Scientist: A binder at this site has to cover exposed nonpolar side chains on a helical surface while also satisfying the polar and charged loops beside them. How does a nanobody manage both on this GyrI-like domain-containing protein from Tumebacillus?

Target sequence: MELPAALRVNAAPQVEGQLLTLPAYQAVGYEFTAPYTARGEAEVLVPRLWFQLLTNIEGMEHVITPVIKRGLALHRESEFTYYVTVGVEQAAEVPEGMIRVEVPEHQYVCFTHVGSVERVSVDETFQRIFEWLKQHRYRRATSIPWIELFDERFNPTVPDNSFDIYIPVVKRDEGE

Starting nanobody: EVQLVESGGGLVQAGGSLRLSCVASGIDVERTFLAWYRQPPGNERDWVATIWGGMTIYADSVKGRFTVSRDNAKNTLYLQMNSLEPEDTATYYCWDVNYQIWGQGTLVTVSS

In silico complex, binder last:
């Protein structure tokens, strides 16, 4: 089973911005919603949700490319919803206790995080992304999830990791 | 290519112990979500235990009797089975979530 080339764009470590359009897709998994004031406490739950999803994946039908796992983050003014998911075909039934997430086709900028999964290290990667958006006159699109794309290179219990971060974007053309 | 090869099955008396091995190639057992399943004769395949990173989870029927471990240098997953009972008789498989690949299985028979 191999990913389409467009979905595997960042299999190797890269730290530069790359623009691309991802097609619409569906995913199933688990979610939680938390205020930003409780982010640290909420993030402790993420490994447990991944373990729960992956333990149940053997009995699931219509899973697309299970080596690729998507952490999706939908940000709002005072809170966020995080989803731990795998991709599925439209025909897939949603297992009890899980939810379906539908993500539209959209343009993203992609950066590869290389290093530890500690908050400080990952935040440095996000800072580079935000500076890139400012320099290139992009803004984050609203109502489209951010994607953390994990593949076989990723294990949160070891110090050296790689995963890809996709931020949905819209070009700023005002004032021309 | 990804392959999983189980071994270490055999005949054992009730109350005995056995250690199963699953040698992996094409994946890194340290980074991969791996599980043990078993299929009793004439029955469906049942989940036994899962390991990912430093986390392990066991089915209630085997908690306290079975232990999953790995040897990263040998790229091998282990299932240590203690206090075996006739109900543990099954073909044991390892399974990789990323590629949804099963090994060929190894038969464990527990006699009274």

Colleague: Every structure and change in binding here is computed from modelled interfaces, and none is measured. Numbering runs sequentially along each chain, without an antibody scheme. Edits are always to the nanobody, and the baseline is the best design so far.

Scientist: In CDR3, Tyr99 hydrogen-bonds to target Glu152. What does p.Tyr99Arg do?

Colleague: Predicted affinity decreases, and the edit is dropped. The model cannot place the variant reliably. Arginine could pair with glutamate, but its charge apparently does not replace what the ring provides.

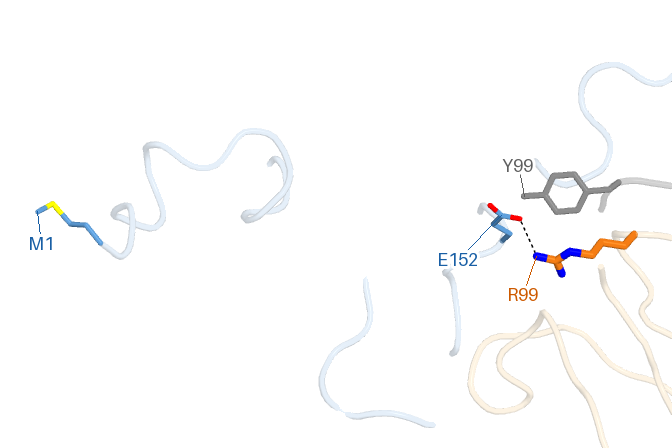
The p.Tyr99Arg edit with target Met1 and Glu152; close-ups show old side chains in gray, new ones in orange and target residues in blue. The close-ups each come from a single predicted structure, whose polar contacts are dashed; the text follows the consensus of the predictions, so the two can differ.

Scientist: Met55 in CDR2 rests against target Pro47 and Phe51. And p.Met55Lys?

Colleague: It scores below the baseline, which stays. No clear binding mode emerges, perhaps because this nonpolar patch offers a charge little compensation for lost water.

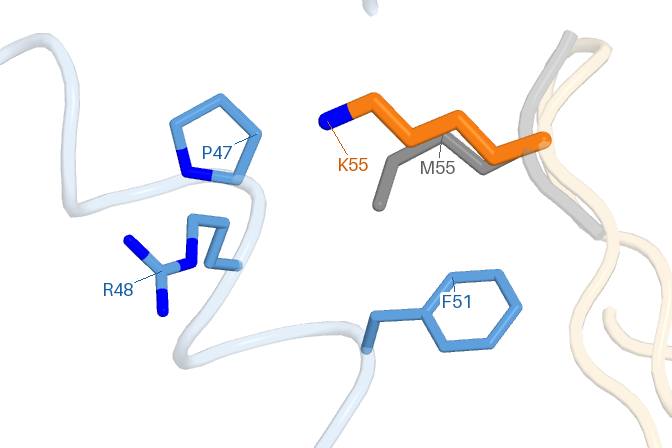
The p.Met55Lys edit, overlaid on the baseline pose, with target Pro47, Arg48 and Phe51.

Scientist: Take p.Thr50Asn, p.Met55Ser and p.Asn98Phe together. Thr50 and Met55 contact target Phe51, while Asn98 touches target Val67 and hydrogen-bonds to Lys69.

Colleague: That is a predicted loss, so none is kept. The placement is uncertain. Less nonpolar cover for Phe51 or the removal of Asn98's amide could each be responsible.

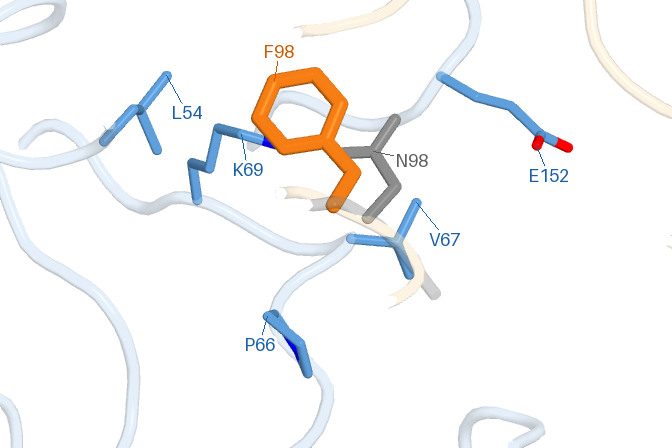
The p.Asn98Phe edit, overlaid on the baseline pose, with target Leu54, Pro66, Val67, Lys69 and Glu152.

Scientist: What about p.Phe33Tyr, p.Gly54Ala and p.Ile57Lys? Phe33 in CDR1 lies against target Leu54 and Thr55. In CDR2, Gly54 grazes target Thr157 and Ile57 contacts target Phe51.

Colleague: Predicted affinity increases greatly, making this the new baseline. Tyr33 keeps that packing and hydrogen-bonds to Thr55's side chain and backbone. Ala54 grazes target Pro156, and Lys57 still meets Phe51, presumably through its hydrocarbon stem. Binder Tyr99 trades its bond to target Glu152 for packing against Pro66. This trial cannot tell us which edit earns the gain.

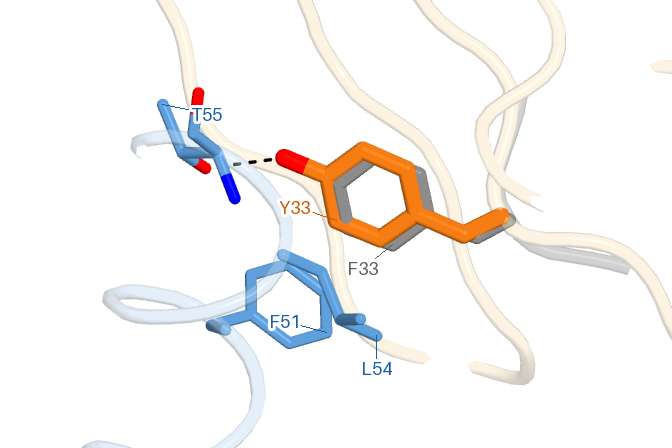
The p.Phe33Tyr edit with target Phe51, Leu54 and Thr55.

Scientist: With Tyr99 now against target Pro66, how does p.Tyr99Val fare?

Colleague: It scores far below the baseline and is discarded. Val99 makes no consistent target contact, so it is probably too short to reach the proline.

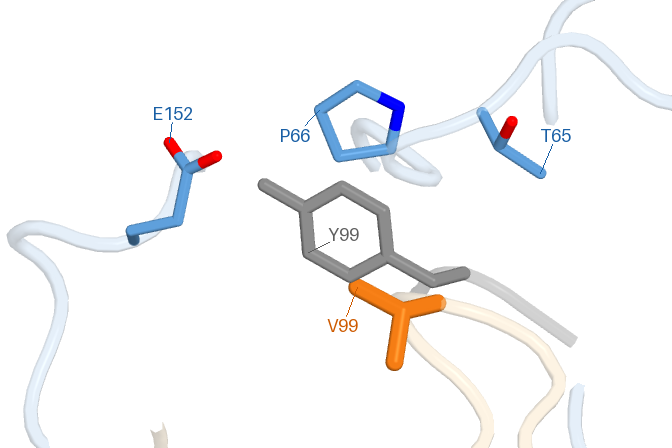
The p.Tyr99Val edit with target Thr65, Pro66 and Glu152.

Scientist: Consider p.Val97Leu, p.Asn98Gly and p.Tyr99Ser. Val97 contacts target Leu54 and Ile57, Asn98 hydrogen-bonds to target Lys69 and backbone-to-backbone with Val67, and Tyr99 covers target Pro66.

Colleague: The variant is much less likely to bind, by the model, and the baseline holds. Its pose is unresolved. Losing both amide and ring may strip CDR3 of its anchors, and glycine may loosen the loop.

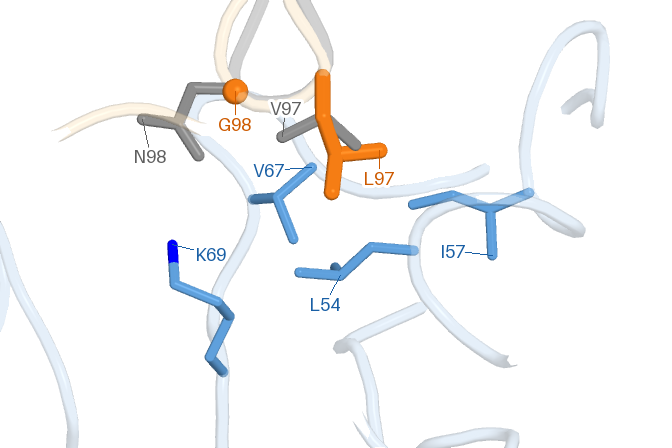
The p.Val97Leu and p.Asn98Gly edits, overlaid on the baseline pose, with target Leu54, Ile57, Val67 and Lys69.

Scientist: And p.Val97Leu, p.Asn98Ile and p.Tyr99Trp, replacing those same contact residues?

Colleague: A large predicted loss, also set aside, with no dependable placement. Isoleucine's side chain cannot hydrogen-bond to target Lys69, and the added bulk may crowd the loop, but these effects are not separated.

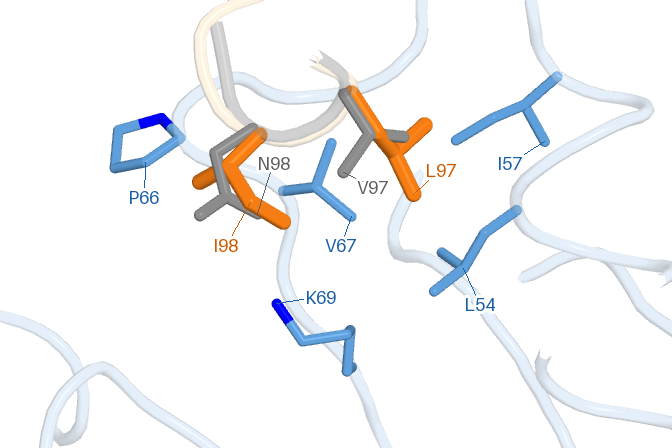
The p.Val97Leu and p.Asn98Ile edits, overlaid on the baseline pose, with target Leu54, Ile57, Pro66, Val67 and Lys69.

Scientist: Gly53 in CDR2 only brushes target Pro156 and Thr157. What happens with p.Gly53Glu?

Colleague: It is predicted to be severely damaging, so glycine stays. The model settles on no pose. There may be no room for a long side chain, or the turn may need glycine's backbone freedom.

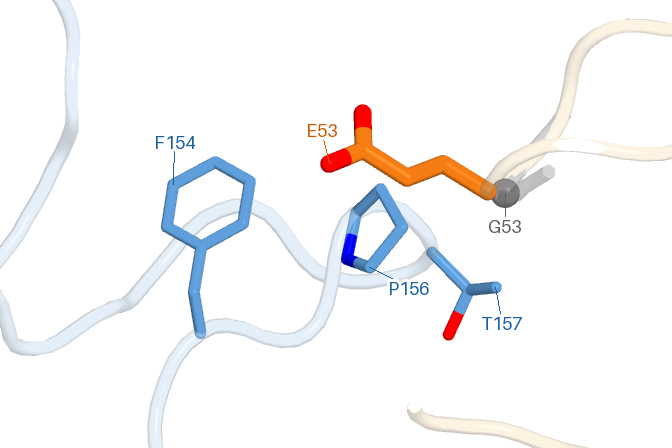
The p.Gly53Glu edit, overlaid on the baseline pose, with target Phe154, Pro156 and Thr157.

Scientist: Tyr33 contacts target Leu54 and Thr55 and hydrogen-bonds to the latter. What of p.Tyr33Phe?

Colleague: It scores above the baseline and replaces it. Phe33 gives up the hydrogen bonds but contacts target Phe51 as well as Leu54 and Thr55. The hydroxyl may not repay the cost of shedding water. This suggests the earlier gain came from binder Ala54, Lys57 or both.

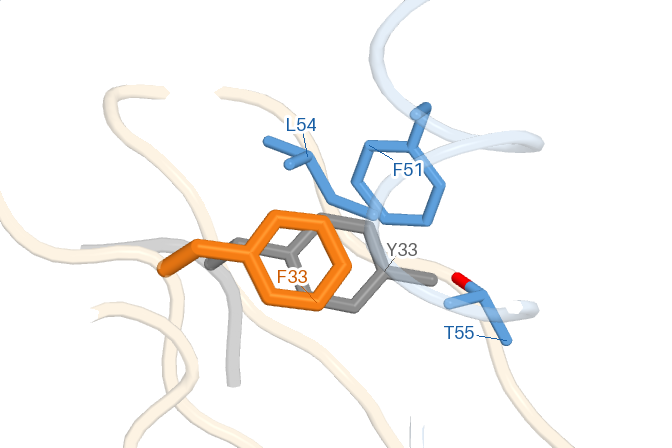
The p.Tyr33Phe edit with target Phe51, Leu54 and Thr55.

Scientist: Ala54 sits at the fringe of target Thr157. And p.Ala54Arg?

Colleague: Predicted affinity decreases sharply, and alanine is retained. The complex is poorly defined. So faint a contact explains little, though a long, charged side chain may not fit this turn.

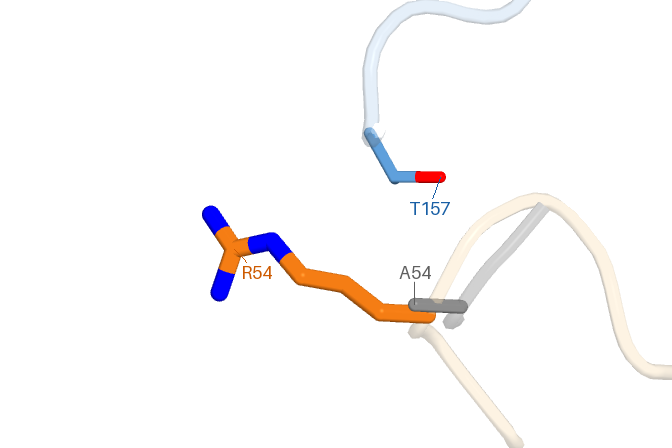
The p.Ala54Arg edit, overlaid on the baseline pose, with target Thr157.

Scientist: Now p.Gly53Gln, p.Tyr99Phe and p.Gln100Gly. Gly53 skims target Asn155 and Thr157, Tyr99 rests on target Pro66, and Gln100 lightly touches several target residues, including Glu58, Thr65 and Val67.

Colleague: The combination scores far below the baseline and goes no further. No convincing pose appears. Position 53 is a suspect, since glutamate alone was predicted to be damaging there, but the other edits could contribute.

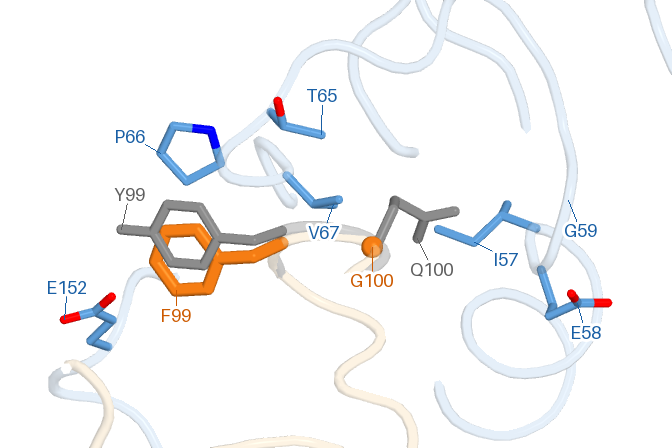
The p.Gln100Gly and p.Tyr99Phe edits, overlaid on the baseline pose, with target Ile57, Glu58, Thr65, Pro66, Val67 and Glu152.

Scientist: What does p.Tyr99Asn alone do, in place of the ring against target Pro66?

Colleague: It brings a large predicted loss, so tyrosine remains. Asn99 only grazes target Thr65 and Pro66. Binder Asn98 loses its bond to target Lys69, and binder Trp52 exchanges target Leu54 for Lys69. The ring seems to help seat the wider interface.

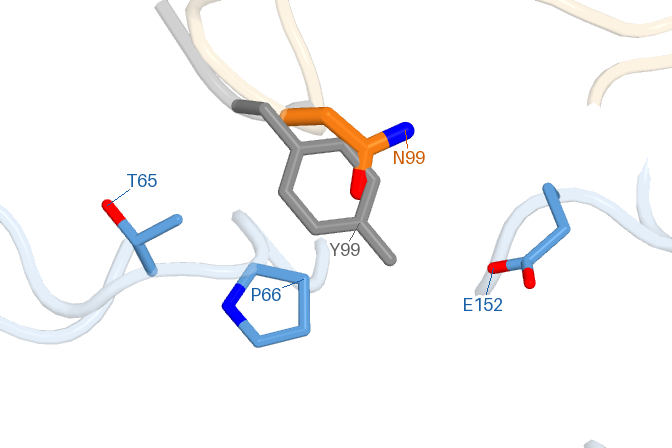
The p.Tyr99Asn edit with target Thr65, Pro66 and Glu152.

Scientist: Take p.Ile27Ser, p.Arg31Lys and p.Gln100Phe. In CDR1, Ile27 has no lasting target contact and Arg31 hydrogen-bonds to target Arg153's backbone. Gln100 has those light contacts around target Thr65.

Colleague: By the model, this is far less likely to bind, leaving the baseline unchanged. Its orientation is uncertain. Lysine may not reproduce arginine's bonding geometry, though a crowded phenylalanine or a reshaped CDR1 is also possible.

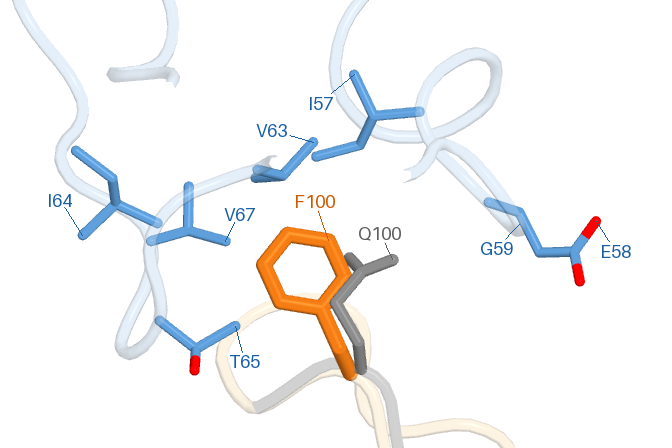
The p.Gln100Phe edit, overlaid on the baseline pose, with target Ile57, Glu58, Val63, Ile64, Thr65 and Val67.

Scientist: What about p.Phe33Leu, p.Lys57Leu and p.Tyr99Phe? Phe33 contacts target Phe51, Leu54 and Thr55, Lys57 meets target Phe51, and Tyr99 covers target Pro66.

Colleague: Together they are predicted to be advantageous and become the baseline. Leu33 keeps Phe51 and Leu54, Leu57 meets Phe51, and Phe99 contacts both Pro66 and target Glu152. Binder Trp47 and Thr50 gain contact with target Thr55, and binder Trp95 with target Ile57. Closer nonpolar packing is a plausible reason, though no single edit can be credited.

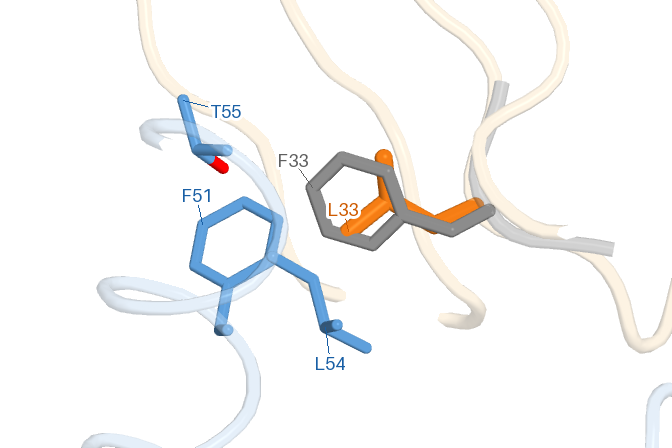
The p.Phe33Leu edit with target Phe51, Leu54 and Thr55.

Scientist: Consider p.Arg31Leu, p.Leu57Ile and p.Asn98Ile. Arg31 hydrogen-bonds to the backbones of target Arg153 and Asp160, despite Arg153's like charge. Leu57 touches target Phe51, and Asn98 bonds to target Lys69 and the backbones of Val67 and Glu152.

Colleague: Predicted affinity decreases steeply, and the edits are rejected. No trustworthy pose results. Removing polar side chains from two bonding networks is the likelier cause, since the starting design already had isoleucine at 57.

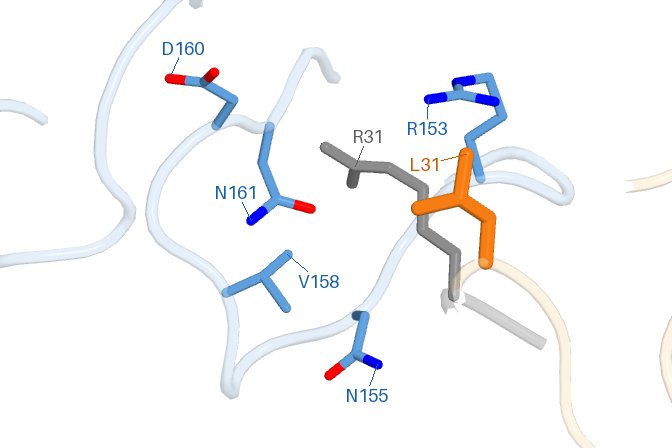
The p.Arg31Leu edit, overlaid on the baseline pose, with target Arg153, Asn155, Val158, Asp160 and Asn161.

Scientist: Which design comes out best overall?

Colleague: The one carrying p.Phe33Leu, p.Gly54Ala, p.Ile57Leu and p.Tyr99Phe relative to the start. It has a confidently modelled interface and much higher predicted affinity.

Final nanobody: EVQLVESGGGLVQAGGSLRLSCVASGIDVERTLLAWYRQPPGNERDWVATIWGAMTLYADSVKGRFTVSRDNAKNTLYLQMNSLEPEDTATYYCWDVNFQIWGQGTLVTVSS

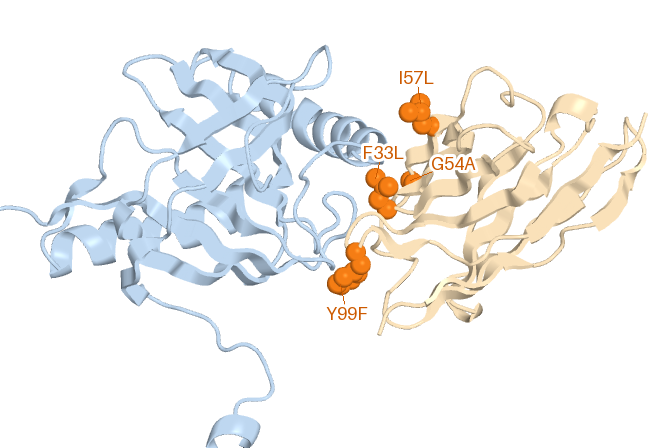
The final complex, with the target pale blue, the binder pale orange and side chains that differ from the start as orange spheres.

Scientist: So what does this target want from a binder?

Colleague: The predictions favor nonpolar cover for the target helix bearing Trp50, Phe51, Leu54 and Ile57, supplied by binder Leu33, Trp52, Met55, Leu57 and Val97. Binder Tyr37, Trp95 and Trp102 lie against target Glu58, and position 99 does best with phenylalanine or tyrosine against target Pro66.

At the polar loops, the modelled interface uses binder Asp28 in a salt bridge with target Arg153, binder Arg31 for backbone hydrogen bonds, and binder Asn98 to reach target Lys69, Val67 and Glu152. Arg31 and Asn98 were changed only alongside other residues, so their importance is less certain.

The predictions also favor keeping the CDR2 turn small, with glycine at 53 and alanine at 54. They argue against long charged side chains at 53 to 55, a hydroxyl on the ring at 33, and losing the aromatic ring at 99.